Target, a GreA/GreB C-terminal domain-containing transcription elongation factor from Bacteroidota: MATYTFQKLLLMKPILTNSDYKTIHSLLQNLPSRLKGKEVSLLQKEIKSAEIISDEAISEDIIQLNSRFEVQELLSGKFMNLQLVLPNQADLKQNRISILSPLGVALIGFRQGMTVEWTLPGGLKKLQIIRVEKPLRSTSTTETILK

Starting design, a 79-residue minibinder: SLLEYLDEALLEYIEGTEEYAKEQEKAGDKKQAKRAREHAKYGEELYNKNKNGVYAKYSDTDIDLLILAIRPSGYPYVQ

Backbone model:
């Protein structure tokens, strides 16, 4: 079966901060209807079932908006470093992936150590979240220096 | 056939990103429109490389992961 459909652990729900939930919910509510797709529909369902935790209580090993993280494709052994961002911040050259991409939808709210699978025309792919870093804050250091 | 699948994904990425650029231009956000056009140009570069056989030597995993990163649900994922 050729597909980019992913499979998460059956009993796992994404874990989102209150602020990220609100941001993602607003993004999805304001999306033009022509952008309806399989991943958008899946993301809507996932955030509706998400476990909502305060921004202060969330573990740093959970992928959130702006998280930087490393994944390994387990069958090939290949590593990638990625950052999960809003669509308008996506940048393929810098490995910034949109939360609306198949990768983004699959990874948001997942904890370090978890695995996501796809069956693609080229075969099964298994991605494991190896390490999650603190989300980057886009403004604080640069603004201080340049003042 | 994997490289043909990459062709389809890149064309969708280019088209979606160009459409997003037009929407941003129409909305008056010229900075976003410019970024989106630059990303569409990068997508065209990748598409041309695929047509010229550059990706025949890449692993299936490299190609699959690129497809997963760019394959849209209708919204351009790269700006």
């Amino acid at each position: 079966m050729a597909t980019y459909t992913f499979q998460k652990l059956l009993l796992m729900k994404p874990i989102l901060t209150n602020s990220d939930y609100k941001t993602i919910h607003s993004l999805l509510q304001n999306l033009p209807s022509r952008l309806k797709g399989k991943e958008v529909s899946l993301l809507q369902k996932e955030i509706k079932s998400a476990e909502i935790i305060s921004d202060e209580a969330i573990s740093e090993d959970i992928i959130q908006l702006n998280s930087r993280f490393e994944v390994q494709e387990l069958l090939s052994g290949k590593f990638m470093n990625l950052q999960l961002v809003l669509p308008n911040q996506a940048d393929l050259k810098q490995n910034r992936i949109s939360i609306l991409s198949p990768l983004g939808v699959a990874l948001i709210g997942f904890r370090q150590g978890m695995t996501v699978e796809w069956t693609l025309p080229g075969g099964l792919k298994k991605l494991q979240i190896i390490r999650v870093e603190k989300p980057l804050r886009s403004t604080s250091t640069t603004e201080t220096i340049l003042k | 056939s994997l490289l043909e699948y990459l062709d389809e994904a890149l064309l969708e990425y280019i088209e979606g990103t160009e459409e997003y650029a037009k929407e941003q231009e129409k909305a008056g956000d010229k900075k976003q429109a410019k970024r989106a056009r630059e990303h569409a140009k990068y997508g065209e570069e990748l598409y041309n490389k695929n047509k010229n056989g550059v990706y025949a030597k890449y692993s299936d995993t490299d190609i699959d992961l690129l497809i997963l990163a760019i394959r849209p649900s209708g919204y351009p994922y790269v700006q």

The site combines a hydrophobic patch (target M80, L103, W118, L120 and L127), bordered by target K78 and K125, with a mostly polar stretch from target N88 to K93. Binder helix 3 covers the patch, helix 2 meets the polar stretch, and helix 1 reaches target R34 and P121.

The structures and binding effects here may be plausible, but all are computed, not measured. Each candidate is built on the best design so far, called the reference, and compared with it.

## Candidate 1

L68V/S73Y/Y77I: predicted binding improves over the starting design. The smaller binder V68 stops packing against target L103 but keeps their backbone hydrogen bond, and still touches target Y4, P102, W118 and L120. Binder Y73 and I77 make little contact, while nearby V78 gains target N30 and L31, and binder E19 loses its salt bridge to target R34. No single change clearly explains the gain. All three carry forward.

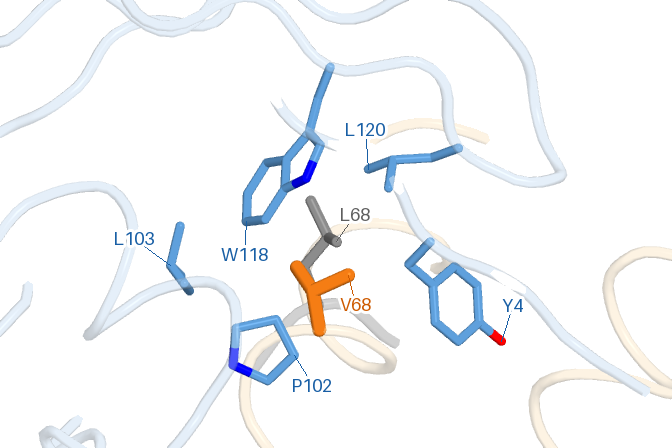
L68V, old side chain gray and new orange, with target Y4, P102, L103, W118 and L120 in blue. Only one of the repeated predictions is pictured each time, with dashes for its possible hydrogen bonds; the description keeps to bonds found in a majority of the models.

## Candidate 2

With Q32T/I70L, modelled binding gets far worse, and no reliable placement emerges. In the reference, binder Q32 hydrogen-bonds to the target N88 backbone and binder I70 rests on target L92. Threonine may be too short for that bond, or leucine may fit poorly.

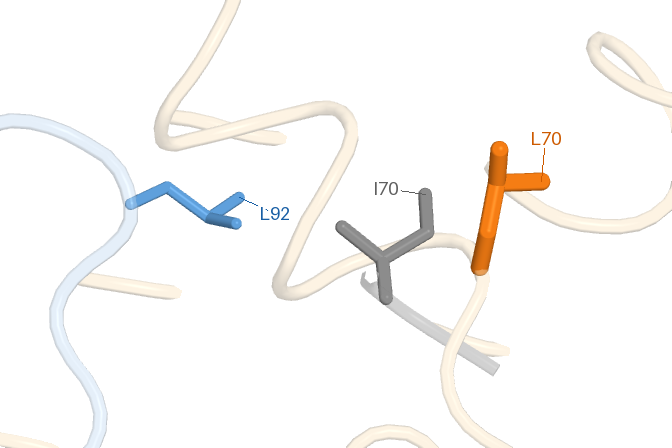
I70L overlaid on the reference pose, beside target L92.

## Candidate 3

The E23D/L65R/I67Q variant is predicted to perform far worse than the reference, and its pose is uncertain. Arginine would put a charge where binder L65 meets the nonpolar target M80 and L127. Shortening binder E23 may also strain its salt bridge to target R34. Binder I67 has no stable contact to lose.

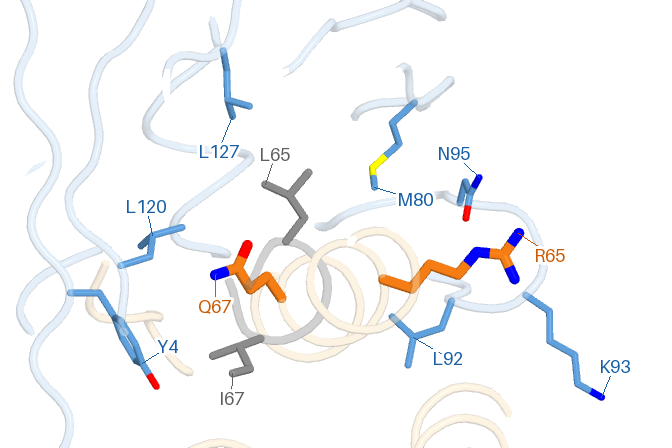
L65R/I67Q overlaid on the reference pose, with target M80, L92, L120 and L127.

## Candidate 4

L65Y/R71Y is classed as affinity-reducing in the prediction. Binder Y65 keeps target M80 and L127 and adds E73 and K125. Binder Y71 trades target Y4 and P102 for L35, L100 and S101, while binder V78 leaves target N30 and L31. The new aromatic contacts apparently do not repay the losses.

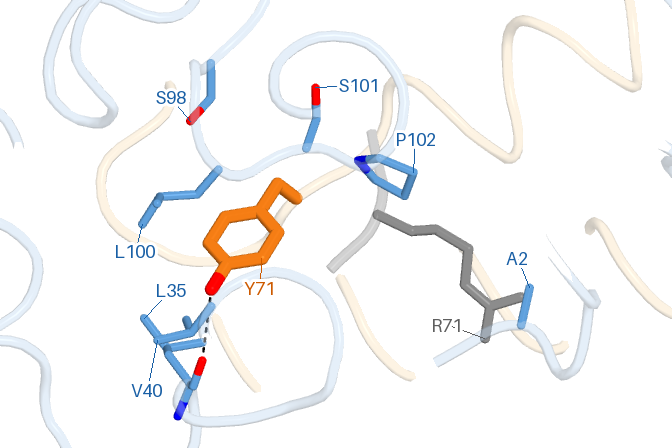
R71Y with target L35, L100, S101 and P102.

## Candidate 5

It would seem that D64I/V68P leaves predicted affinity far lower, with no dependable pose. Binder D64 normally forms a salt bridge with target K125 and a hydrogen bond to the target G122 backbone, and isoleucine's side chain can do neither. Proline may also distort binder helix 3 where its backbone bonds to target L103.

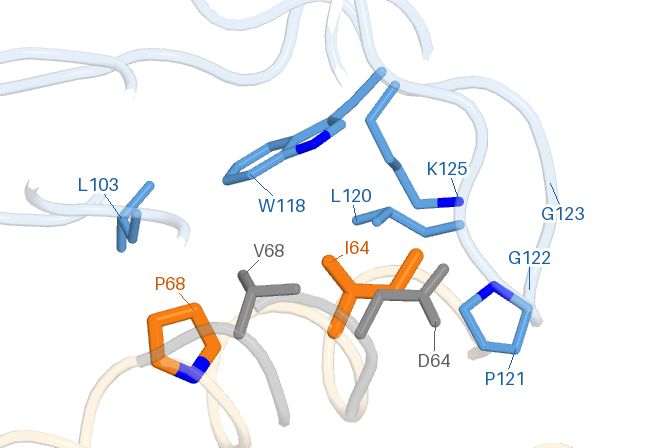
D64I/V68P overlaid on the reference pose, near target L103, W118, G122 and K125.

## Candidate 6

P72S/Y73S: computed binding improves greatly over the reference. The pose shifts. Where binder P72 only grazes the target, S72 lies against target I97 and forms a backbone-to-backbone hydrogen bond with target S98. Replacing proline frees a backbone NH and relaxes the local geometry, which plausibly allows this pairing. The restored binder S73 touches target L92, however, so either serine may contribute. Both carry forward.

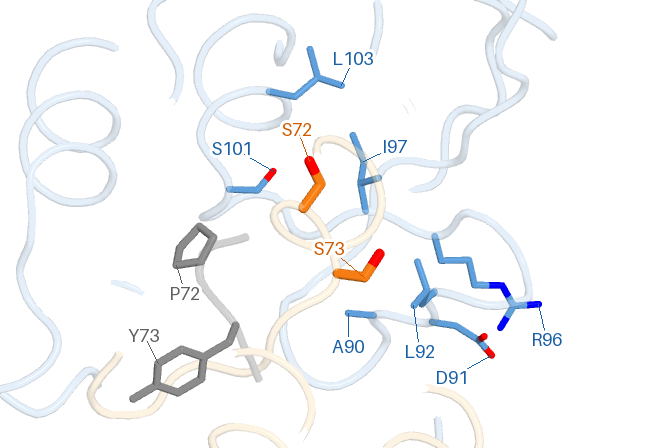
P72S/Y73S, with the old binder overlaid on the new pose, near target L92, I97, S101 and L103.

## Candidate 7

When it comes to R35E/I70Y, predicted binding gets much worse. Binder R35 hydrogen-bonds to the backbone of target N88, Q89 and A90, whereas E35, which lacks its donor groups, holds no lasting contact. Binder Y70 stays on target L92, but the pose moves and binder S72 loses target I97 and S98.

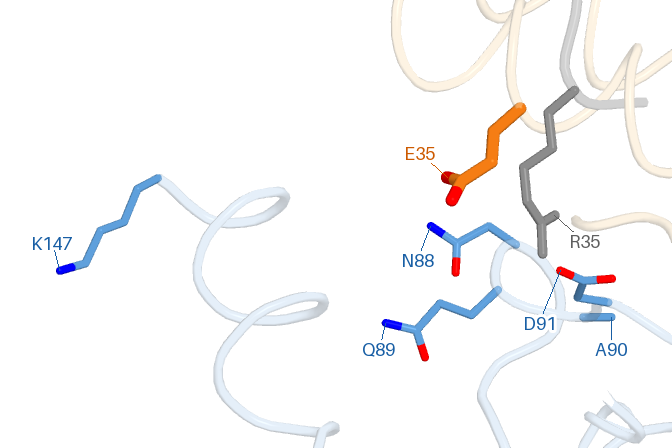
R35E beside target N88, Q89, A90 and D91.

## Candidate 8

The R35W/S59W/P76W variant is expected to perform far worse than the reference. Binder W35 lies against target A90 and D91 without arginine's hydrogen bonds, again suggesting that those bonds matter. Binder W59 gains packing with target K78, but binder W76 gives up proline's contact with target P87.

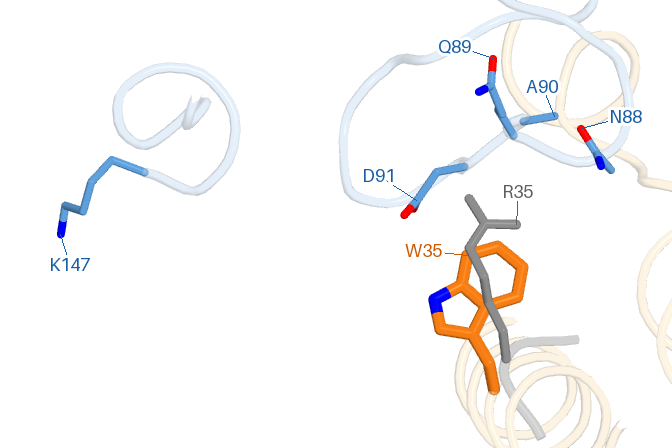
R35W beside target N88, Q89, A90 and D91.

## Candidate 9

The prediction classes T61D/I77Y as strongly affinity-reducing, and gives no trustworthy pose. Binder T61 sits among target E73, S76, K78 and K125, where aspartate might be repelled by the glutamate despite the nearby lysines. Binder I77 only brushes target L35.

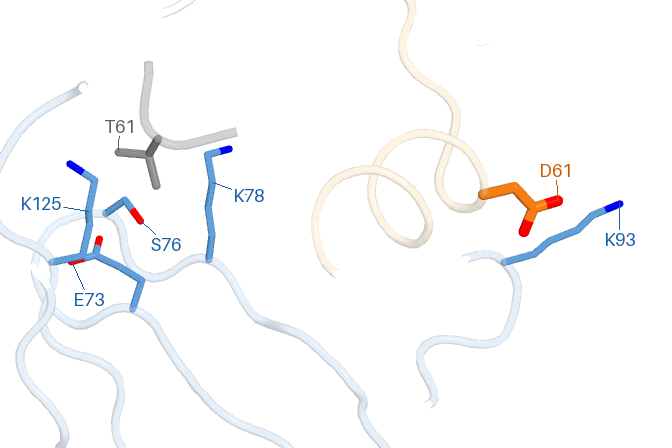
T61D overlaid on the reference pose, among target E73, S76, K78 and K125.

## Candidate 10

L2K/Y58L/I77Y seems to leave predicted affinity about where it is. Binder K2 keeps target P121 but drops G122, binder position 58 still has no regular partner, and binder Y77 skims target L35 as isoleucine does. Tolerance of I77Y here points toward T61D as the previous candidate's problem. The reference is unchanged.

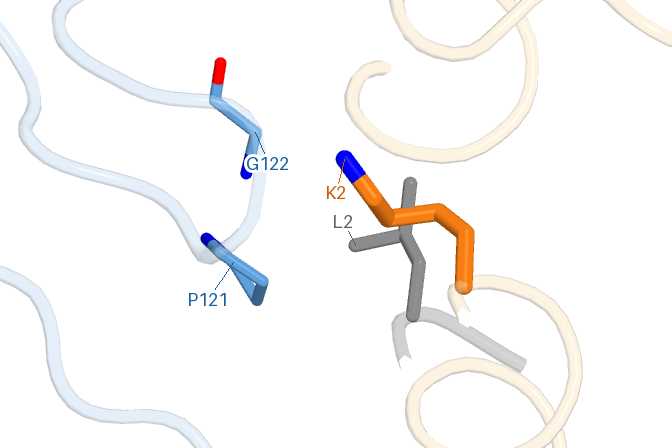
L2K beside target P121 and G122.

## Candidate 11

A69V/S73F/V78Y: modelled binding deteriorates sharply versus the reference. Binder F73 spreads from target L92 onto D91, N95, R96 and I97, binder V69 remains marginal, and binder Y78 exchanges target R34 for L35. Binder Y75 and P76 lose target N88 and P87, so the added bulk may displace the binder's terminal loop.

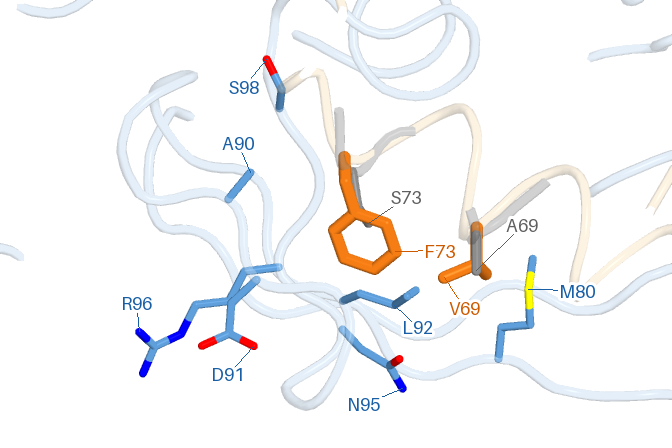
S73F/A69V with target M80, D91, L92, N95 and R96.

## Candidate 12

With L65A/S72V/I77V, computed binding gets far worse. In a shifted pose, binder V72 touches target I97, L103 and W118 and bonds to S101, but lacks the backbone pairing with target S98. Binder A65 leaves target E73 and M80 for K78, and binder V77 stays peripheral. Either loss could be responsible.

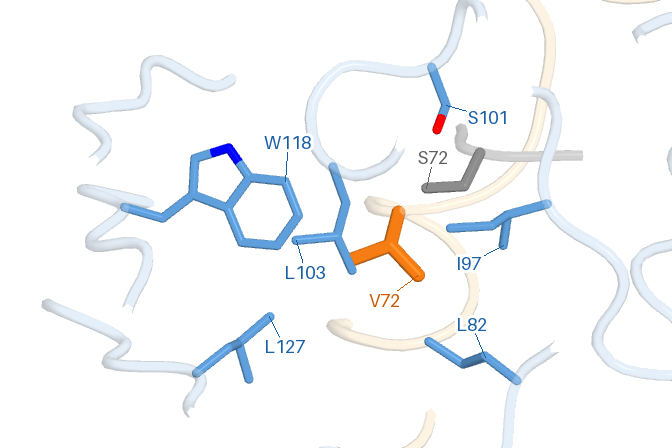
S72V with target I97, S101, L103 and W118.

## Candidate 13

The Y55F/R71E/I77Y variant performs far worse than the reference in the model, and cannot be placed reliably. Binder Y55 has no persistent contact, and binder R71 only skims target M1, S101 and P102. With I77Y tolerated earlier, the other two changes are likelier causes, but the contacts do not explain the drop.

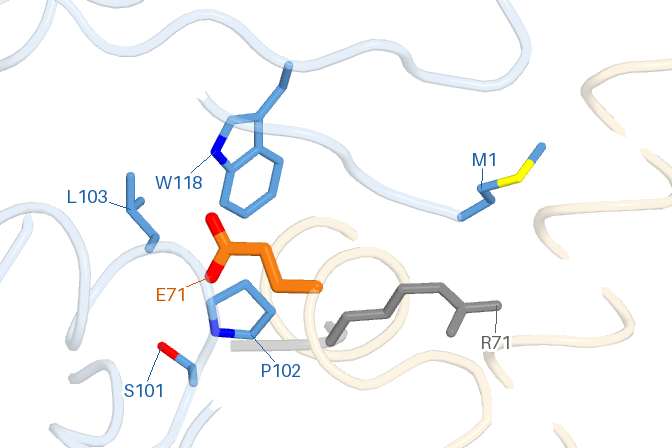
R71E overlaid on the reference pose, near target M1, S101 and P102.

## Candidate 14

D64E/S72R is predicted to be strongly affinity-reducing, with an unresolved pose. Glutamate keeps the charge of binder D64, but its extra length may spoil the bonds to target G122 and K125. Arginine may be too large for the space binder S72 occupies beside target I97 and S98.

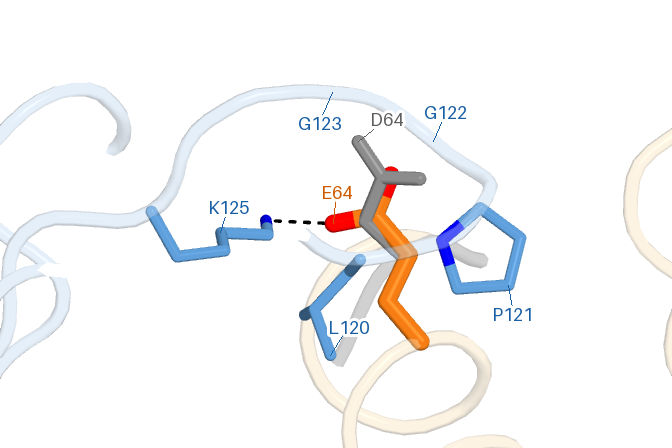
D64E with target L120, G122 and K125.

## Candidate 15

I67T/I70H/S72M appears to leave modelled affinity much lower. The binder shifts, and its M72 meets target L100 instead of I97 and S98. Binder H70 keeps target L92, while binder T67 loses only a faint contact with target P121. Again, a large drop accompanies loss of the backbone pairing at binder position 72.

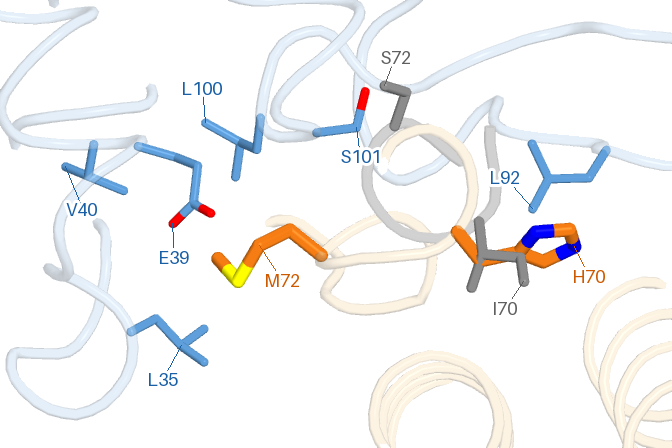
S72M/I70H, with the old binder overlaid on the new pose, near target L35, L92 and L100.

## Candidate 16

Y20S/S59T: predicted binding deteriorates steeply, and no convincing pose appears. Binder Y20 and S59 hardly reach target N88 and K78, respectively, so direct contacts offer no explanation. Removing the tyrosine ring might weaken the binder's own fold.

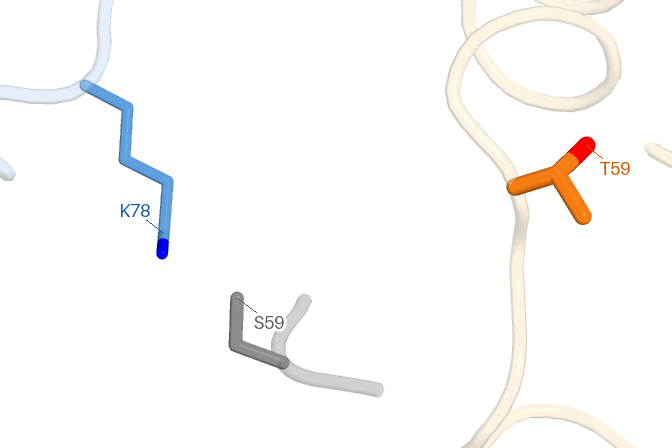
S59T overlaid on the reference pose, beside target K78.

## Candidate 17

As for H39Y/L65W/A69V, expected binding gets far worse. Yet each new side chain adds contacts: binder Y39 hydrogen-bonds to target D91, binder W65 reaches target V71 and L127, and binder V69 meets target M80, L92 and N95. Binder T61 and D62 lose packing with target K125 and K78, hinting that the bulk unsettles the start of helix 3.

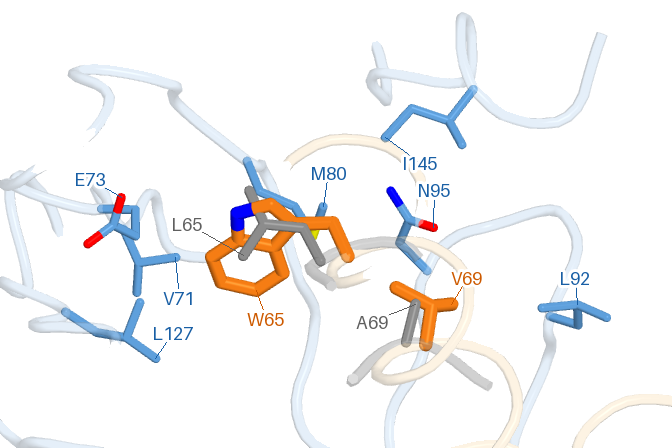
L65W/A69V with target V71, E73, M80, L92, N95 and L127.

## Candidate 18

The Y42G/D62I/I70M variant is computed to perform far worse than the reference, with no credible placement. Glycine removes the binder ring that covers target L92 and K93, and isoleucine removes the charge that pairs with target K78. I70M alters another contact with target L92. Any of these could contribute.

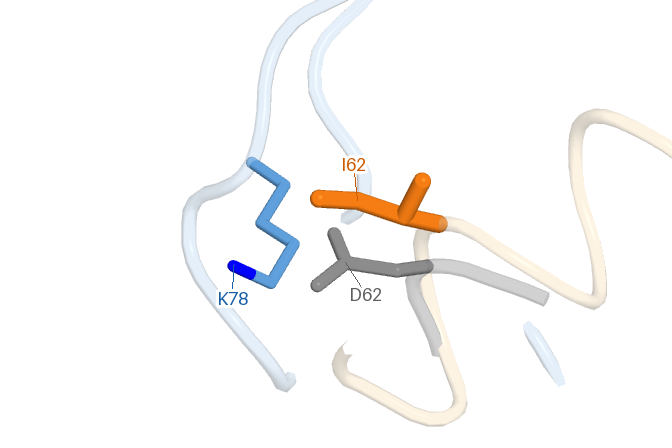
D62I overlaid on the reference pose, beside target K78.

## Candidate 19

H39Q/V68L/A69Q is classed as affinity-enhancing in the prediction. Binder Q69 reaches further than alanine, lying against target M80, L82 and L92 and hydrogen-bonding to target N95. Binder L68 regains packing with target L103, and binder Q39 trades contact with target D91 for a bond to the target A90 backbone. Binder S72 adds hydrogen bonds with target S101 and L103. The contributions cannot be separated, and all three changes carry forward.

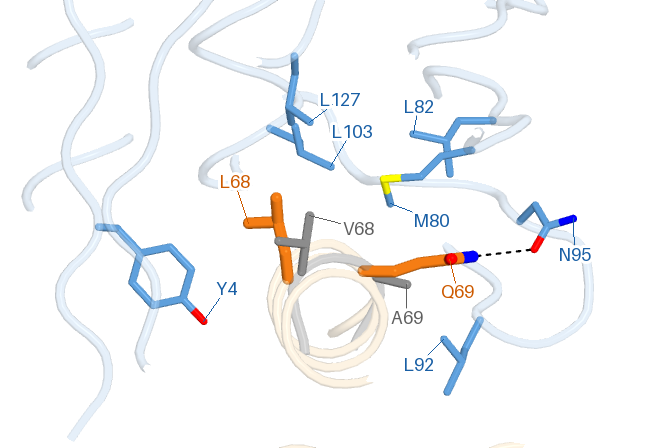
V68L/A69Q with target M80, L82, L92, N95 and L103.

## Resulting design

The best design overall is candidate 19: SLLEYLDEALLEYIEGTEEYAKEQEKAGDKKQAKRAREQAKYGEELYNKNKNGVYAKYSDTDIDLLILQIRSSGYPIVQ

It differs from the start by H39Q/A69Q/P72S/Y77I and is predicted to bind far better, with a confidently modelled interface.

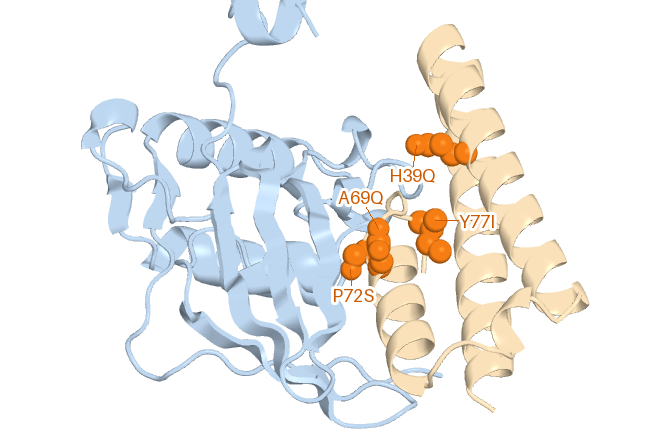
The final complex, target pale blue and binder pale orange, with side chains that differ from the start as orange spheres.

## What the predictions favor

Because changes come in groups, these preferences are inferences. On binder helix 3, the predictions favor medium-sized aliphatic residues: L65 on target M80, leucine or valine at 68 on target W118 and L120, and I70 on target L92. Binder D62 and D64 supply short acids for target K78 and K125, beside a neutral binder T61. Binder Q69 offers both packing and a polar tip for target N95. Binder position 72 favors a small serine, whose backbone pairs with target S98.

On binder helix 2, the predictions favor long hydrogen-bond donors, Q32, R35 and Q39, facing the target backbone from N88 to A90, with binder Y42 covering target L92 and K93.

They disfavor designs with proline at binder 68 or 72, larger residues at 72, new charges at 61 or 65, or replacements for R35. Aromatics at binder 65 also belong to weaker predicted binders, even though they touch more of the target.